Engineer: A histidine stands on a helix of our target, an ATP-binding protein, right beside a strand whose backbone is open for pairing. A 63-residue minibinder is modelled against that site.

The target sequence is: MATVELRFSASPEHVRTARLVAAAVARRAGVDESVLDELRLAVGEACSRAVGLHALHGLTSPVRVALTEGEKSFSIEVGDDAPSTVPTARDQSASEAAEGTDELGLAVISGLVDDVEVIADAHGGKIRMSWPTATAVVP

The starting binder is: MKYVYLIEKTVDFEISLIEEDDKKYIVIIEFVGSFIIIPFKDGYDKEEVMELVELIMKDFKNN

Co-folded model of the target and the binder:
């Protein structure tokens, strides 16, 4: 159950606003100040990847950013509507699509965030990133 | 009941705040040909939402 469900037209110019909102919500949720710079960068990469995927596939739908405040963690899910495997799932295309745009963005994000999950299906994909909150890391 | 507040309007963008009876807030930022929509769930009061809106507006003015 997301606390904030940001949506923006899939244009690079809105990525900066998504970063700003994500950082503000993360701070409110108790994400440690020392990782907020990395959080901003990871959100920027995930959003830029989603914008790029929408452009590649000629999609005009918005990019979605779901911000969830859990009891012990804070998560960000960046969702897109780009198909990953449907037309040729068995024969080829999923690997090639993943190799292109996905590899560049995922490599950067994996370097910035320890807890990252990539989910993709016929209707779109999402990148889920998570951080512990202050209550989760208190010894 | 639903209330719509015009927060800011320039030639480049328009920011509106929607407030519903159950204290749910939605920020809508409209541009020429594009948009940003930010629905807030339970747990955000108006002051917190407006603090975020002010940060966004400052960012727009600095760029």

How do they fit together?

Analyst: Every structure here, and every gain, loss or tie, is computed rather than measured. The histidine is target H14, and binder F31, S34 and I36 gather around it. The binder's fourth strand and the following loop make backbone hydrogen bonds with target T3, E5, R7 and S9. Its first helix lies across the target helix from R16 to R28.

Engineer: Each step modifies the running best, initially the starting design. What does D59H do?

Analyst: Computed binding goes down. D59, on the binder's helix, rests against target R16 and L20 and forms a salt bridge with R16. Histidine keeps both contacts but lacks the negative charge, so the lost bridge is the likely cost.

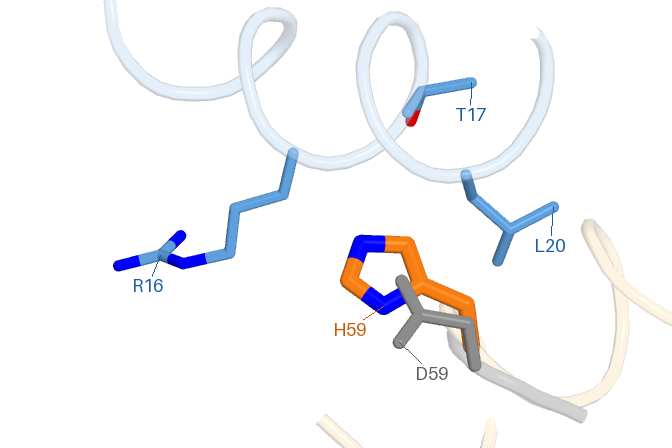
D59H near target R16, T17 and L20, with the old side chain gray, the new one orange and target residues blue. These views use one predicted model apiece and draw its polar contacts as dashes; the discussion ignores those that don't recur across predictions.

Engineer: And Y44K, in the loop after the fourth strand?

Analyst: That is expected to be a far weaker binder. The tyrosine lies against target T3, V4 and R28 and hydrogen-bonds to E69, whereas lysine finds no lasting contact. Binder I38 also loses target L6, G43 loses its hydrogen bond to R28, and D59 stops packing against R16. The ring seems to steady more than its own corner.

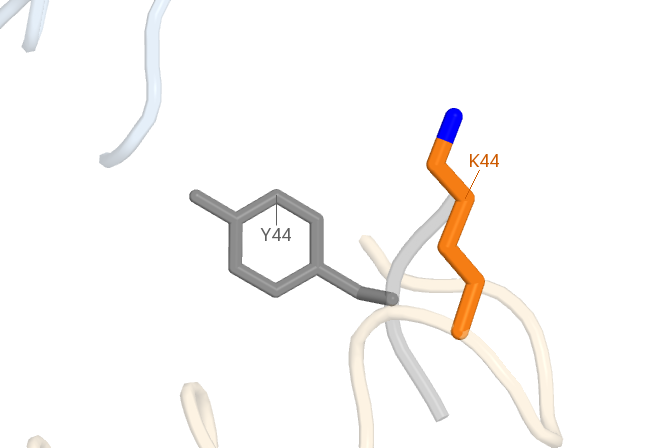
Y44K, with the old binder laid onto the new pose and no target residue close enough to draw.

Engineer: What about I36D, on the fourth strand itself?

Analyst: Computed binding falls sharply. Isoleucine nestles against target F8, H14 and T17, while aspartate makes only a backbone hydrogen bond with R7. The pose shifts: binder S34 leaves H14 and takes over backbone pairing with S9 from F35. A charged group probably cannot settle into this sheltered patch.

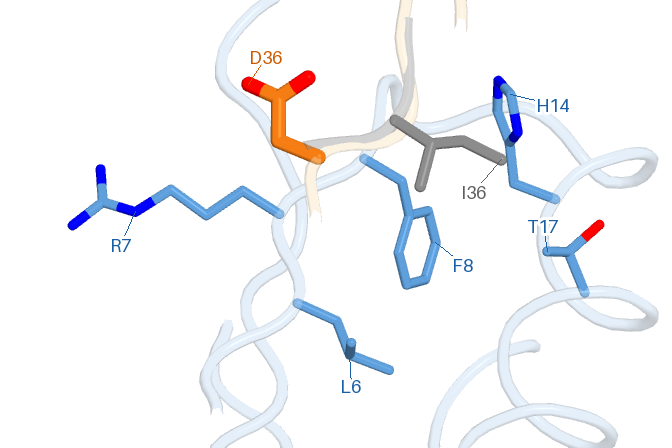
I36D beside target L6, R7, F8, H14 and T17.

Engineer: How does K41P fare, just past that strand?

Analyst: It is expected to be a stronger binder, and it becomes the running best. Lysine touches target T3 and pairs with its backbone. Proline has no amide hydrogen to donate, and that bond disappears, as does binder Y44's contact with T3. However, the proline ring spreads across A2, T3 and V4. That broader fit, perhaps with a stiffer loop, appears to outweigh the losses.

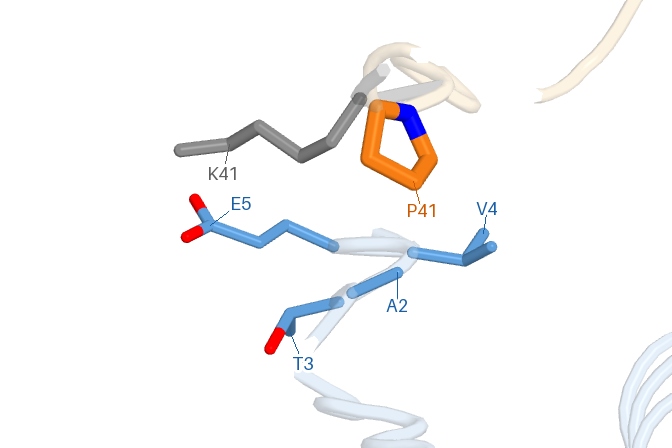
K41P alongside target A2, T3, V4 and E5.

Engineer: With that proline in place, what does D22E/D59H give?

Analyst: Computed binding drops. Binder position 22 lies in a loop and has no consistent target contact with either acid. H59 again touches target R16 and L20 without a salt bridge, making it the likelier cause.

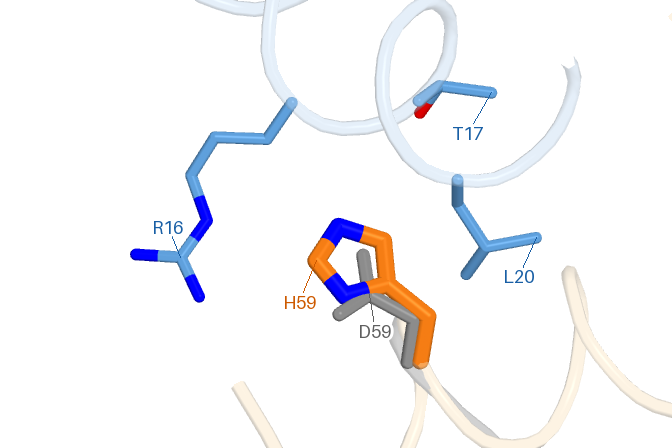
D59H, from the paired change, near target R16, T17 and L20.

Engineer: And D59H alone on the proline design?

Analyst: That too is expected to be a weaker binder. The bridge to target R16 vanishes while the packing stays, so the histidine needs no help from D22E to produce a decline.

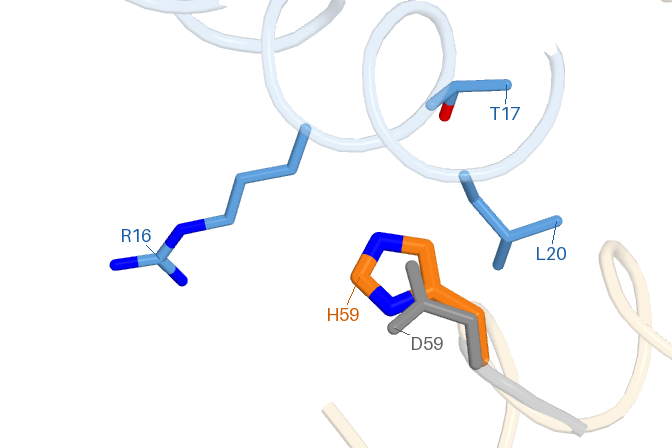
D59H with target R16, T17 and L20.

Engineer: Next is E20P/E30L, on the binder's second and third strands.

Analyst: Computed binding is about level, and the running best stays. Neither position holds a contact with the target before or after, which may explain why removing two charges matters so little.

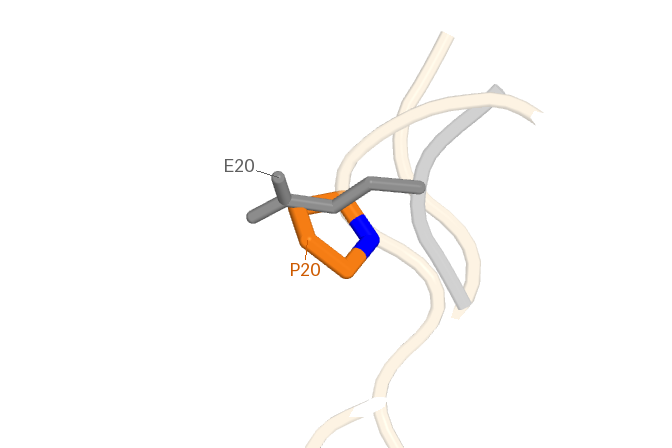
E20P, with no target residue near enough to appear.

Engineer: What happens with P39D/L55K?

Analyst: Computed binding goes up, so the running best now carries both changes along with K41P. On the fourth strand, D39 keeps the proline's backbone pairing with target E5 but trades packing against it for a close approach of like charges. On the helix, L55 only grazes target L20, and K55 sits near the similarly positive R27. Binder I38 also loses its packing on L6. These contacts do not explain the gain. Aspartate may suit a strand better than proline does, but neither change is tested alone.

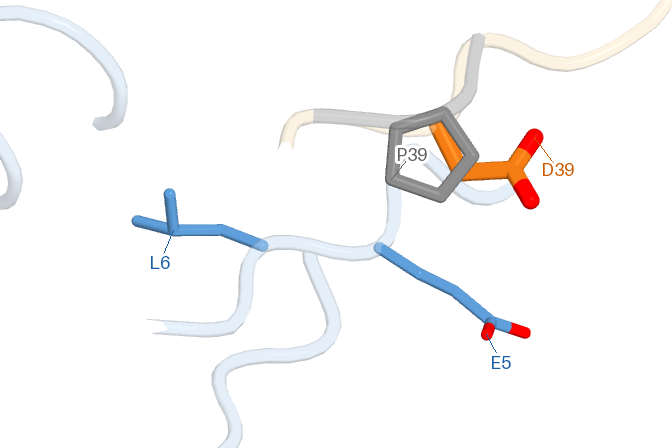
P39D next to target E5 and L6.

Engineer: From there, how about I38W/Y44L?

Analyst: The result is expected to be a much weaker binder. On the strand, I38 brushes target V4, E5, L6 and V21, and tryptophan presses properly against L6 and V21. In the loop, leucine hardly reaches V4 and R28, which tyrosine covers.

New contacts appear, including a salt bridge from binder D39 to target R7, but binder P41 loses A2 and V4, and L52 loses V21. Losing the tyrosine fits the Y44K result, though the bulky tryptophan may also push its neighbours away. The two effects cannot be separated.

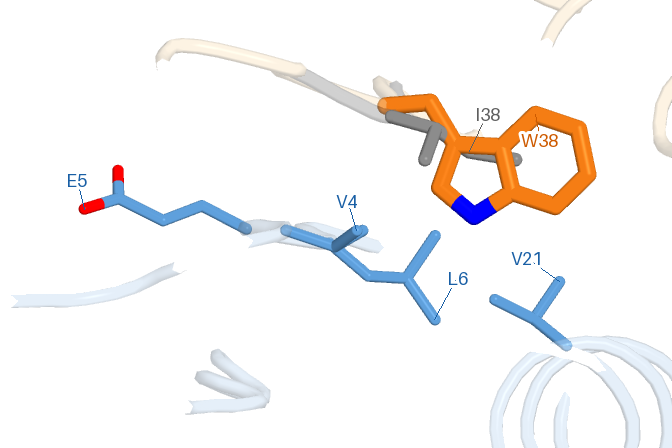
I38W among target V4, E5, L6 and V21.

Engineer: What does D59H do now that the helix carries K55?

Analyst: Computed binding again declines. Histidine still lies on target R16 and L20, and the salt bridge is still missing. The aspartate's charge appears useful in this background as well.

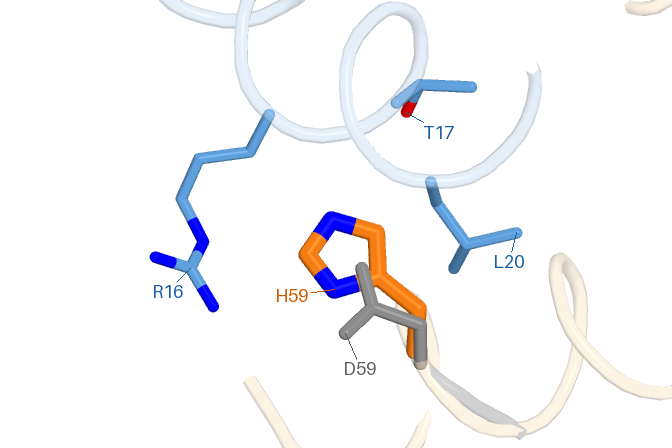
D59H facing target R16, T17 and L20.

Engineer: And V49A/D59H, both on that helix?

Analyst: The pair is expected to make a weaker binder. Position 49 has no persistent target contact as valine or alanine. H59 gives up the bridge to target R16, which could account for the drop, so any effect of V49A remains unclear.

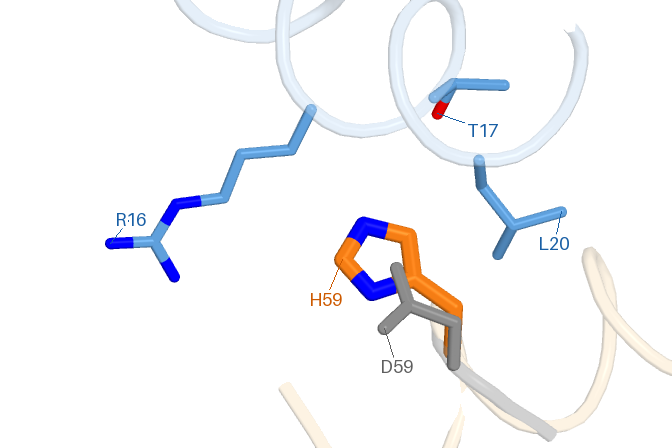
D59H, made together with V49A, beside target R16, T17 and L20.

Engineer: What about S16T, on the binder's second strand?

Analyst: There is little change in computed binding, and the serine stays. Threonine generally suits strands, but neither side chain engages the target here.

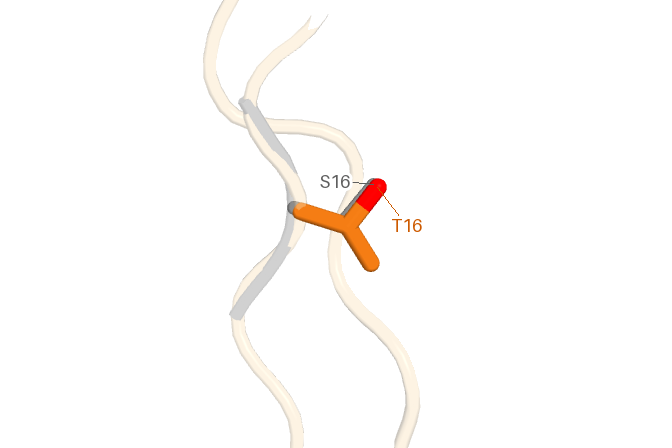
S16T, with no target residue within drawing range.

Engineer: How does I36Q/P41V compare?

Analyst: Computed binding goes down. Glutamine keeps the isoleucine's contacts with target F8, H14 and T17 and adds a hydrogen bond to H14. Valine restores backbone pairing with T3 and touches T3 and E5, but gives up the proline's reach to A2 and V4. The cost could come from sheltering a polar amide, losing the proline, or both. Extra hydrogen bonds are no guarantee of a gain.

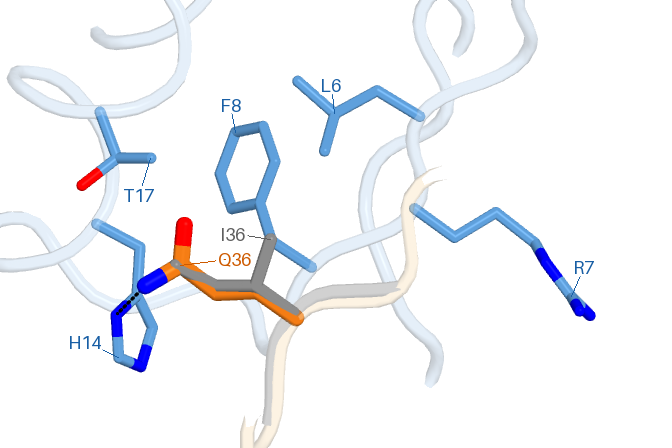
I36Q near target L6, R7, F8, H14 and T17.

Engineer: And I38V?

Analyst: It is expected to be about as strong a binder, so the running best keeps isoleucine. Both side chains only skim target V4, E5, L6 and V21, so trimming one carbon presumably removes little.

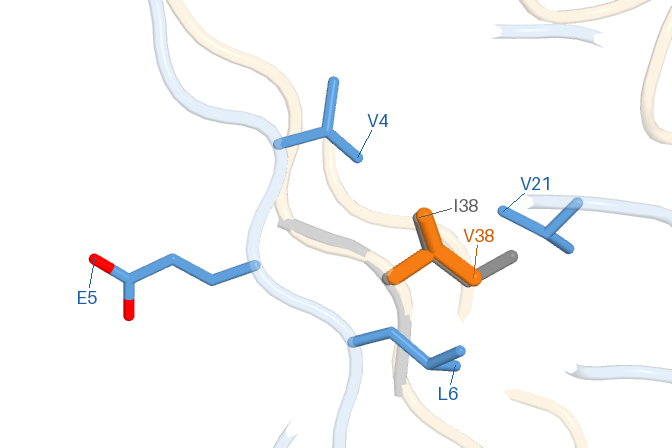
I38V with target V4, E5, L6 and V21.

Engineer: What comes of I29V/D42E?

Analyst: Computed binding holds roughly steady, and neither change is kept. Binder position 29 is on the third strand and 42 is in the loop beside the proline. Both substitutions are conservative, and neither the old nor the new residues make a stable target contact.

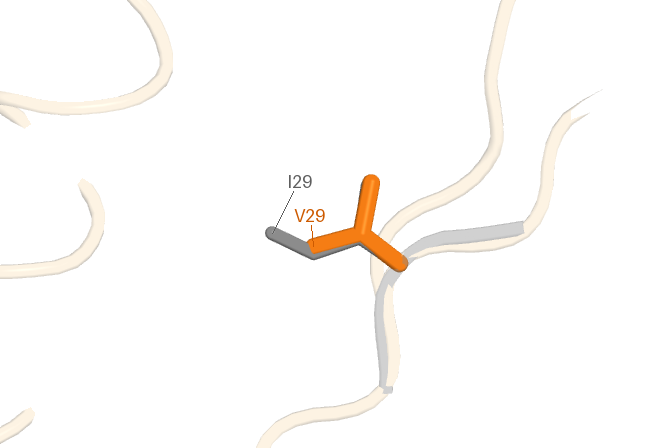
I29V, with no target residue close enough to show.

Engineer: What about F31D/P41K?

Analyst: Computed binding goes down steeply. F31, on the third strand, leans on target H14. Aspartate loses that contact and brings its negative charge close to E13. K41 regains backbone pairing with T3, touches T3 and E5 and forms a salt bridge with E5, but loses A2 and V4.

Binder I36 and I38 gain packing on target L6, and N63 on R16, without rescuing the design. The lost ring and charge repulsion at 31 are plausible causes, but this step also undoes the earlier proline change, so the blame may be shared.

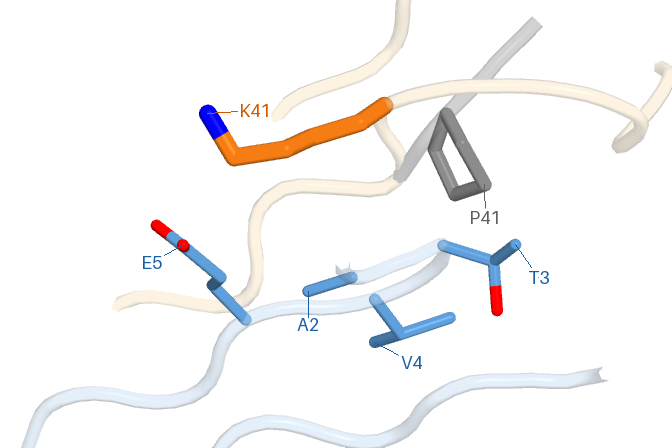
P41K beside target A2, T3, V4 and E5.

Engineer: Which design comes out best overall?

Analyst: The one carrying P39D/K41P/L55K. It is expected to be a far stronger binder than the start, and its interface is predicted with confidence.

Its sequence is: MKYVYLIEKTVDFEISLIEEDDKKYIVIIEFVGSFIIIDFPDGYDKEEVMELVEKIMKDFKNN

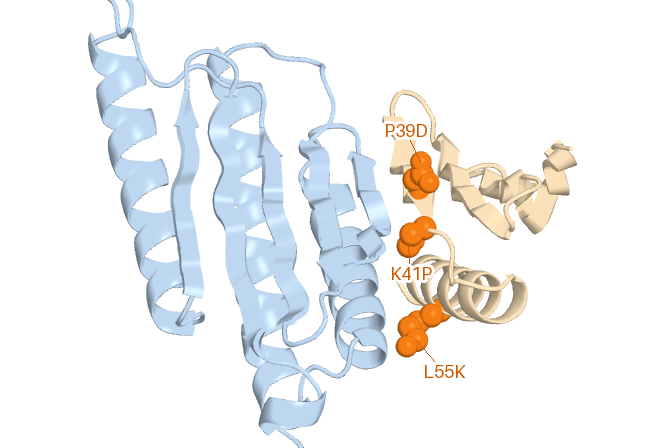
The whole final complex, with the target pale blue, the binder pale orange and side chains that differ from the start as orange spheres.

Engineer: So what does this target want from a binder?

Analyst: The predictions favor a strand that pairs through binder positions 35, 37 and 39 with target S9, R7 and E5. Around target H14, they favor hydrophobic I36 and, less certainly, aromatic F31. In the loop, they favor proline at 41 against target A2, T3 and V4, and tyrosine at 44 against V4 and R28. On the helix, they favor an acid at 59 for target R16.

Binder S34, E48, L52 and I56 also make contacts, but their alternatives are untested. D39 and K55 are supported only as a pair, and position 38 accepts isoleucine or valine. The changes to avoid, by these predictions, are aspartate at 36, lysine at 44 and histidine at 59. Aspartate at 31, glutamine at 36, tryptophan at 38 and leucine at 44 are also suspect, though each appears only alongside another change.